# Designing a minibinder for a copper-binding protein

The target is a copper-binding protein from Sulfitobacter sabulilitoris.

Target sequence: MMVLRATTALGSRKTGACPMLMITRRSAVLAPLAAVFVPTPARSALRHEVVIRNMAFQPASLSIRPGDSVTWVNRGLSRHTVTGTQGRWNTGVLPPGSAATVTFTELGTHAYFCSIHPSMKGRIIVN

Starting binder sequence: QSDYGEERDIYNRLYYYYRLSLENDNPEYLLTAIAAIKRRYSDPEIQSAASDFEYEYERRKRQ

Here is the predicted structure of the unmutated complex.
């Protein structure tokens, strides 16, 4: 995690003097504290794959980073769903040979199951 | 591995009778095939595939 701070506002006025009796005053030498910003390099989001086969999600537990996506590919003979346990997301029905992609941005464990075959369970861990 | 050729053959047979039932508006082609397959094969993948064709037939008919 990188710290970004933006603070640079310098406003000062120098006072002039008359031409023949010009009094040059040295400005105060106190420079304001300037924050140096070092931007964090953007991380490219990754795509991960979960295969649905043999009435199971493979792998059943997958760790990813925030902003990554997961593609479920149904390589079995049956239709399945990938349904979030708390009902916030699902892929709908995935016939054999089909795929669906979900992007995860929230930290934590996202448990899911197949709503057609409820014993089929998995989870995505975002950390 | 799995018995890929046999499983694919069973899926193709289910698909054939599913289409036949839709084309003829007669579920008995599919239901008879499903019953025979479910009786012969205990494999959960095959059981689930057979049930899926019944579900898809009913879904399409309601549309």
């Amino acid at each position: 995690m990188m710290v970004l701070r933006a603070t640079t506002a310098l406003g000062s006025r120098k006072t002039g003097a008359c031409p023949m009796l010009m009094i040059t005053r040295r400005s105060a030498v106190l420079a304001p504290l300037a924050a140096v910003f070092v931007p964090t390099p953007a991380r490219s989001a990754l795509r991960h794959e979960v295969v649905i086969r043999n009435m199971a999600f493979q792998p059943a537990s997958l760790s990813i980073r925030p902003g990554d996506s997961v593609t479920w590919v149904n390589r079995g003979l049956s239709r399945h769903t990938v349904t979030g346990t708390q009902g916030r997301w699902n892929t709908g029905v995935l016939p054999p040979g089909s795929a669906a992609t979900v992007t995860f941005t929230e930290l934590g464990t996202h448990a899911y199951f197949c709503s057609i075959h409820p014993s089929m369970k998995g989870r995505i861990i975002v950390n | 591995q799995s018995d890929y050729g046999e499983e694919r053959d069973i899926y193709n047979r289910l698909y054939y009778y599913y289409r036949l039932s839709l084309e003829n508006d007669n579920p008995e082609y599919l239901l008879t095939a499903i019953a025979a397959i479910k009786r012969r094969y205990s494999d959960p993948e095959i059981q689930s595939a057979a049930s899926d064709f019944e579900y898809e037939y009913e879904r399409r008919k309601r549309q």

Every structure and every change in binding here comes from prediction, not measurement.

## Candidate 1

Q: What happens with phenylalanine in place of the binder's Tyr11 and isoleucine in place of Glu45?

A: Predicted affinity decreases, so the starting design remains the incumbent, the best so far. Tyr11, on helix 1, rests against the target's Pro96. Glu45, on helix 3, hydrogen-bonds to the target's loop backbone at Asn54, Met55 and Leu77. Isoleucine's side chain cannot make those bonds, which may be why the candidate has no reliable placement, although either substitution could contribute.

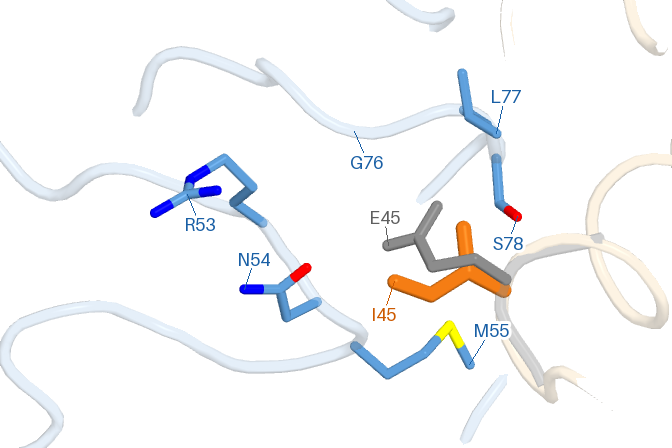
Isoleucine (orange) in place of Glu45 (gray), overlaid on the earlier pose, with target residues including Asn54, Met55 and Leu77 in blue. Dashes in these pictures mark polar contacts in a single prediction; the description keeps to bonds found in a majority of the models.

## Candidate 2

Q: How does the binder fare with leucine in place of Ser2 and glutamate in place of Tyr4?

A: It outperforms the incumbent in silico, and both substitutions carry forward. Position 2, in a loop, has no lasting target contact either way. On helix 1, Tyr4 only grazes the target's Arg75, whereas Glu4 lies against the target's strand residue Arg53 and forms a salt bridge. The binder's Glu7 also gains a bridge to that arginine, so charge pairing is the likely benefit.

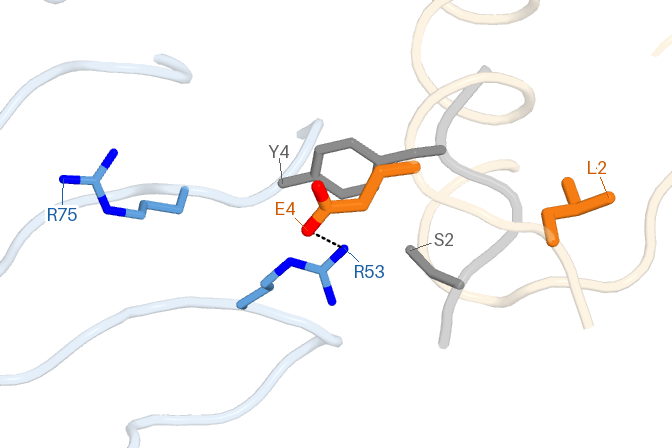
Glutamate in place of Tyr4 and leucine in place of Ser2, with target Arg53 and Arg75.

## Candidate 3

Q: What about tryptophan in place of the binder's Tyr11 and isoleucine in place of Ala49?

A: Predicted affinity decreases sharply. Both original residues touch the target's Leu77 in the incumbent, and the candidate finds no convincing binding position. Enlarging two side chains around one leucine may crowd it.

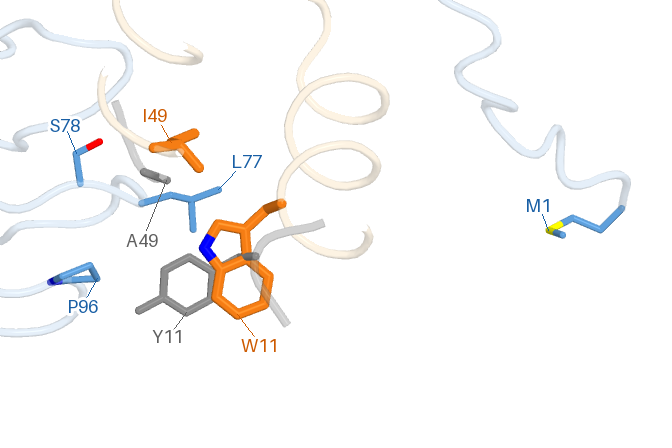
Isoleucine in place of Ala49 and tryptophan in place of Tyr11, with target Leu77, Ser78 and Pro96.

## Candidate 4

Q: What follows from histidine in place of the binder's Glu4 and valine in place of Glu45?

A: The predicted effect is strongly negative. The binder gives up the carboxylates that pair with the target's Arg53 and bond to its loop backbone. Either loss could explain why it cannot be placed reliably.

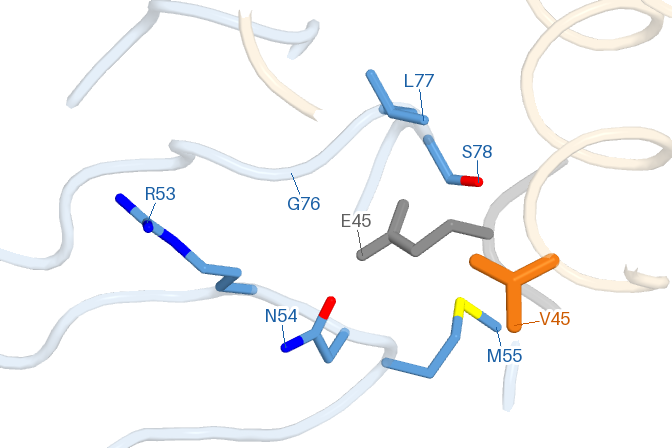
Valine in place of Glu45, with target Asn54, Met55 and Leu77.

## Candidate 5

Q: What does glutamine in place of the binder's Glu45 do alone?

A: The candidate underperforms badly in silico, with no dependable bound arrangement. Glutamine has glutamate's reach but is neutral and trades one acceptor oxygen for a donor group. This suggests that the target's backbone favors a charged acceptor here.

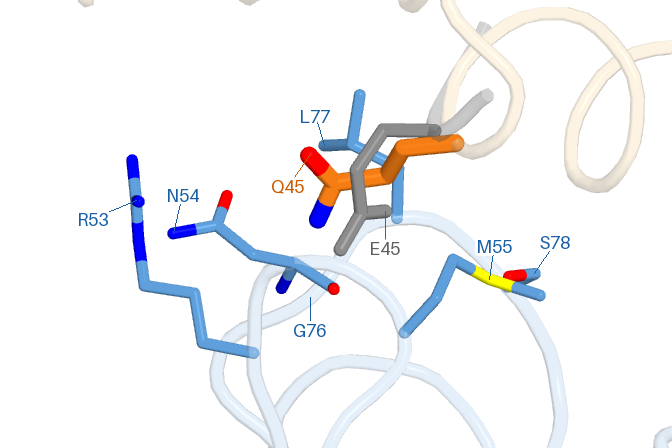
Glutamine in place of Glu45, overlaid on the earlier pose, with target Asn54, Met55 and Leu77.

## Candidate 6

Q: How does the binder respond to tryptophan in place of both Tyr11 and Glu56?

A: Predicted affinity is essentially unchanged, and the incumbent stays. Trp11 keeps the contact with the target's Leu77. On helix 3, position 56 trades a salt bridge with the target's Arg79 for packing against that arginine and the target's Pro95. Trp11 appears tolerable, which casts suspicion on Ile49 in candidate 3.

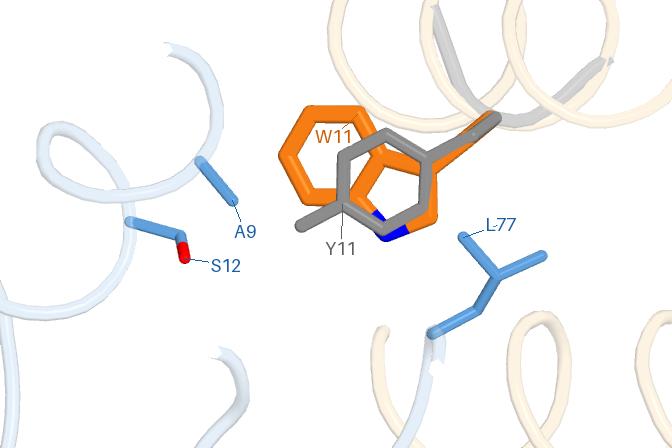
Tryptophan in place of Tyr11, with the old binder overlaid on the new pose and target Ala9, Ser12 and Leu77.

## Candidate 7

Q: What is the effect of tryptophan in place of the binder's Glu45?

A: There is a large decrease in predicted affinity, and the binder's placement becomes uncertain. A bulky indole probably fits poorly against the target loops, and it cannot reproduce the carboxylate's hydrogen bonds.

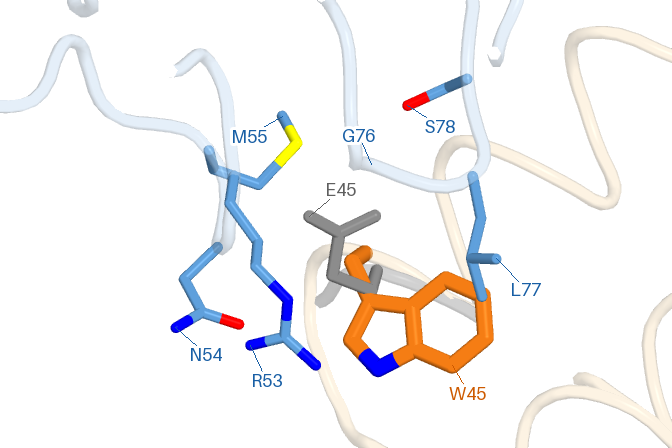
Tryptophan in place of Glu45, overlaid on the earlier pose, with target Asn54, Met55 and Leu77.

## Candidate 8

Q: What happens with lysine in place of the binder's Glu7?

A: Predicted affinity increases greatly, making this the new incumbent. On helix 1, position 7 gives up its salt bridge with the target's Arg53 for a hydrogen bond to neighboring Asn54, and still touches the target's Leu77.

Other contacts shift too. The binder's Glu45 now packs against the target's Met55 instead of bonding to its backbone, and the binder's Asp52 switches from packing to hydrogen bonding with the target's Ser78. The interface may settle into a better fit, though these exchanges do not clearly explain so large a gain.

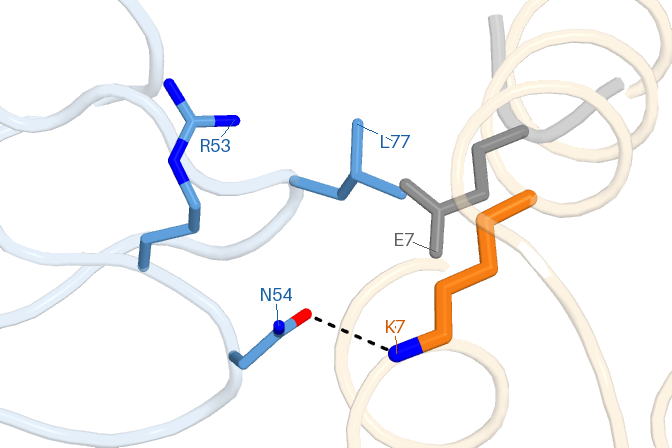
Lysine in place of Glu7, with target Arg53, Asn54 and Leu77.

## Candidate 9

Q: What about glutamine in place of the binder's Glu4 and leucine in place of Glu45?

A: The candidate underperforms by a wide margin in silico and yields no trustworthy complex. In this incumbent, Glu4 hydrogen-bonds to the target's Asn54, and Glu45 to the target backbone at Asn54 and Leu77. Glutamine's side chain can still form hydrogen bonds while leucine's cannot, making position 45 the likelier cause.

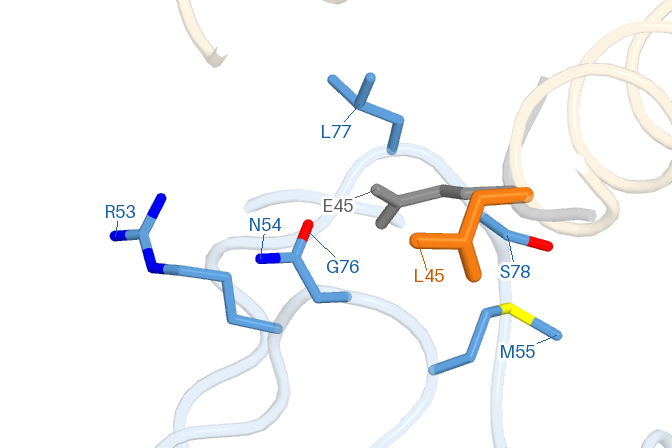
Leucine in place of Glu45, overlaid on the earlier pose, with target Asn54, Met55 and Leu77.

## Candidate 10

Q: How does the binder fare with alanine in place of Gly5 and tyrosine in place of Glu56?

A: The predicted effect is positive, and both substitutions join the incumbent. Glu56 has no persistent target contact at this stage, whereas Tyr56 lies against the target's Arg79, and aromatic rings suit arginine's flat, charged group. Position 5 makes no regular contact either way, but alanine may stabilize helix 1. Either substitution could supply the gain.

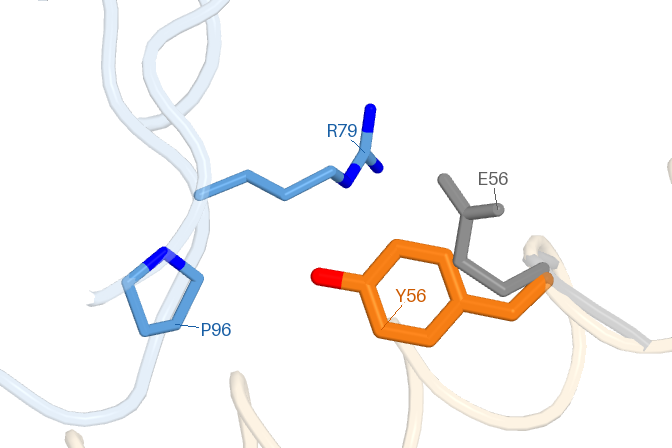
Tyrosine in place of Glu56, with target Arg79 and Pro96.

## Candidate 11

Q: What follows from glycine in place of the binder's Asp25 and glutamine in place of Arg39?

A: The predicted effect is about neutral, and neither is kept. These positions, in a loop and on helix 2 respectively, have no sustained contact with the target before or after.

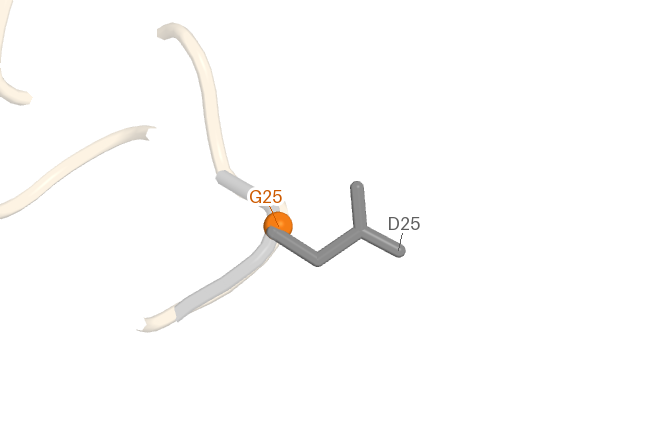
Glycine in place of Asp25, with no target residue near enough to draw.

## Candidate 12

Q: What happens with lysine in place of the binder's Glu45 and valine in place of Ala49?

A: Predicted affinity decreases steeply, and no clear binding position emerges. Lysine puts a positive donor where a negative acceptor meets the target backbone, while valine adds branching beside the target's Leu77. Both may hurt.

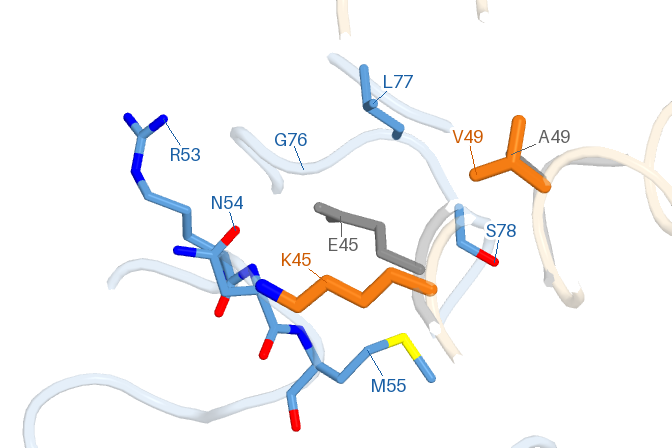
Lysine in place of Glu45 and valine in place of Ala49, overlaid on the earlier pose, with target Asn54, Met55 and Leu77.

## Candidate 13

Q: What about arginine in place of the binder's Glu4 and asparagine in place of Glu45?

A: This pair has a strongly negative predicted effect and leaves the complex uncertain. Arg4 may repel the target's Arg53, the salt-bridge partner of Glu4. Asparagine lacks both the length and the charge that Glu45 brings to the target backbone.

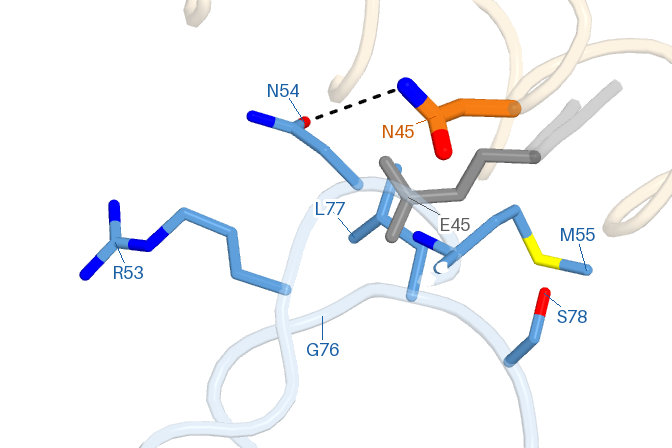
Asparagine in place of Glu45, with target Arg53, Asn54 and Leu77.

## Candidate 14

Q: What does tyrosine in place of the binder's Asp52 do?

A: Predicted affinity decreases greatly, with no reliable placement. Asp52, on helix 3, hydrogen-bonds to the target's Ser78 and engages the target's Arg79 through packing, a backbone hydrogen bond and a salt bridge. A large neutral ring probably cannot sustain this compact polar network.

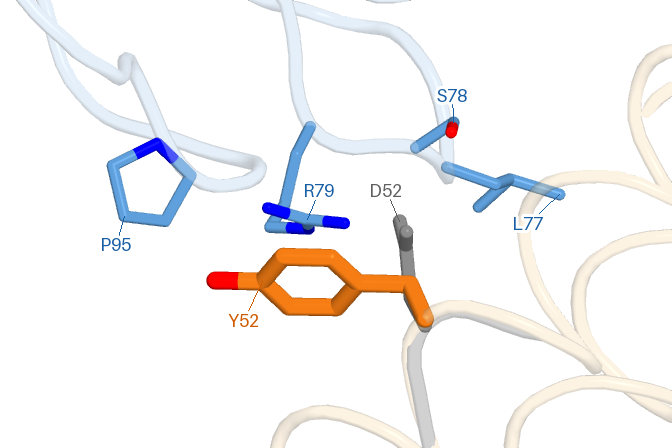
Tyrosine in place of Asp52, overlaid on the earlier pose, with target Ser78 and Arg79.

## Candidate 15

Q: How does the binder respond to aspartate in place of Glu45?

A: It underperforms heavily in silico. Asp45 still touches the target's Asn54 and Leu77, but bonds to the target backbone at Met55 instead of at those two residues. The binder also loses Ser48's packing against the target's His117 and Asp52's hydrogen bond to the target's Ser78. Since the charge is preserved, glutamate's extra reach appears to matter too.

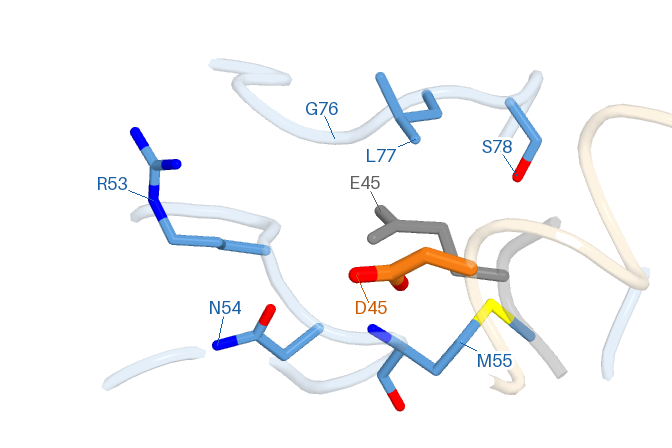
Aspartate in place of Glu45, with target Asn54, Met55 and Leu77.

## Candidate 16

Q: What follows from tyrosine in place of the binder's Ala49 and phenylalanine in place of Asp52?

A: The predicted effect is large and negative, with no convincing complex. Tyr49 may crowd the target's Leu77, while Phe52 cannot supply aspartate's polar links to the target's Ser78 and Arg79.

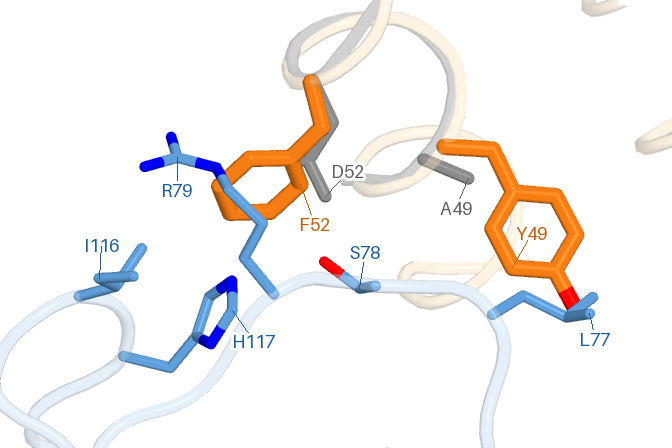
Phenylalanine in place of Asp52 and tyrosine in place of Ala49, overlaid on the earlier pose, with target Leu77, Ser78 and Arg79.

## Candidate 17

Q: What is the effect of leucine in place of the binder's Pro44?

A: Predicted affinity holds roughly level, so the incumbent stays. Either side chain at this helix 3 position only brushes the target's Met55, so leucine's extra hydrophobic surface apparently goes unused.

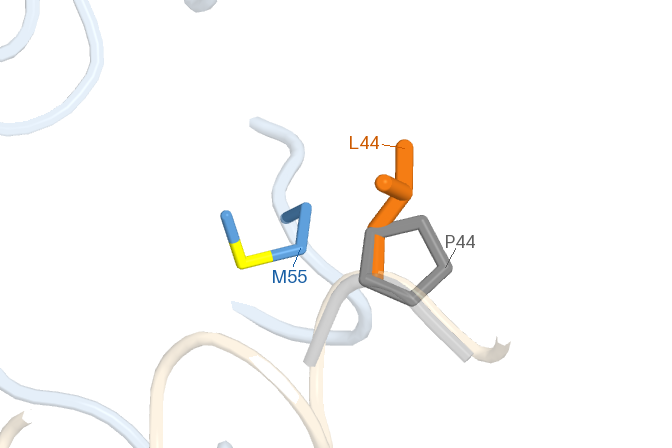
Leucine in place of Pro44, with target Met55.

## Candidate 18

Q: What about methionine in place of the binder's Glu45 and tryptophan in place of Tyr55?

A: The candidate underperforms severely in silico and cannot be positioned with confidence. Methionine offers length without a carboxylate for the target backbone. That loss may suffice, leaving the effect of replacing Tyr55, which rests on the target's Arg79, unknown.

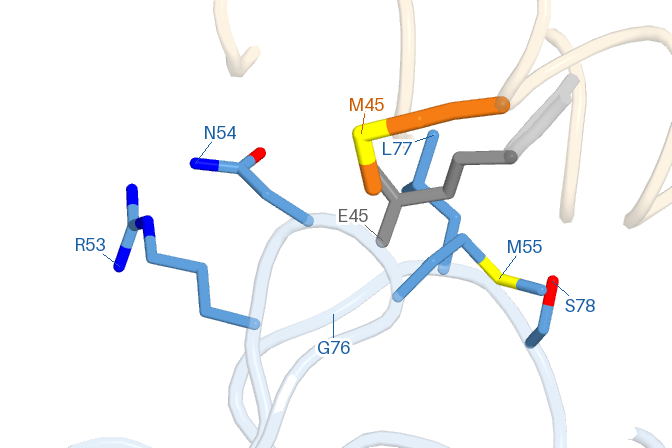
Methionine in place of Glu45, with target Asn54, Met55 and Leu77.

## Candidate 19

Q: What happens with alanine in place of the binder's Tyr11?

A: Predicted affinity decreases, and tyrosine stays. Ala11 still touches the target's Leu77, but the binder's Glu45 loses its bond to the target backbone at Asn54. A larger side chain at position 11 may help hold the interface in register.

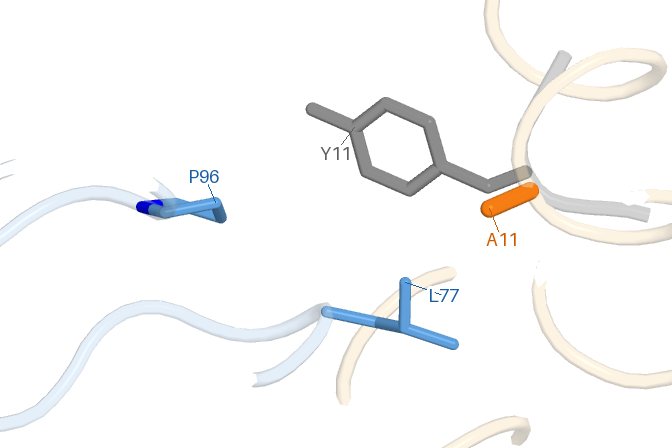
Alanine in place of Tyr11, with target Leu77 and Pro96.

## What the predictions favor

The best design is candidate 10, which far outperforms the start in silico. It carries Leu2, Glu4, Ala5, Lys7 and Tyr56.

Final binder sequence: QLDEAEKRDIYNRLYYYYRLSLENDNPEYLLTAIAAIKRRYSDPEIQSAASDFEYYYERRKRQ

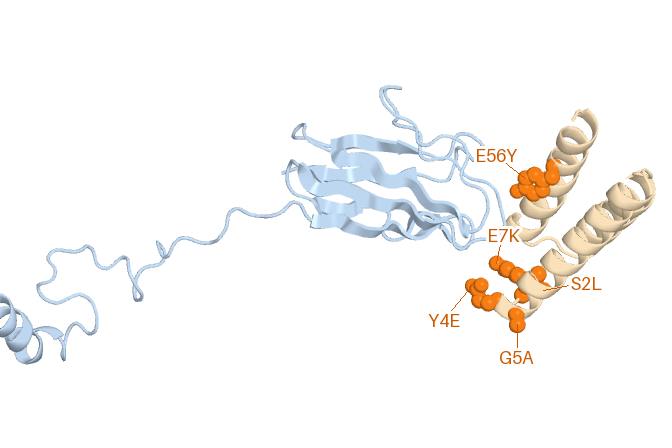
The final complex, with the target pale blue, the binder pale orange and side chains that differ from the start as orange spheres.

The predictions favor two acidic anchors on the binder's helix 3. Glu45 reaches the target backbone at Asn54 and Leu77 and appears to need both its charge and its length, since even glutamine and aspartate fare much worse. Asp52 supplies a short carboxylate for the target's Ser78 and Arg79. Between them, the binder's Ser48, never varied, hydrogen-bonds to the target's Ser78 and His117.

Around the target's Leu77, the favored binder has a small Ala49, an aromatic residue at position 11 and Lys7, which also bonds to the target's Asn54 and gives the largest predicted gain. The binder's Glu4 offers a negative charge to the target's Arg53, and its Tyr55 and Tyr56 offer rings to the target's Arg79, though none of these three is tested alone.

The predictions argue against replacing either acidic anchor or trimming the binder's position 11 to alanine. On the evidence of paired substitutions only, they also discourage added bulk at position 49.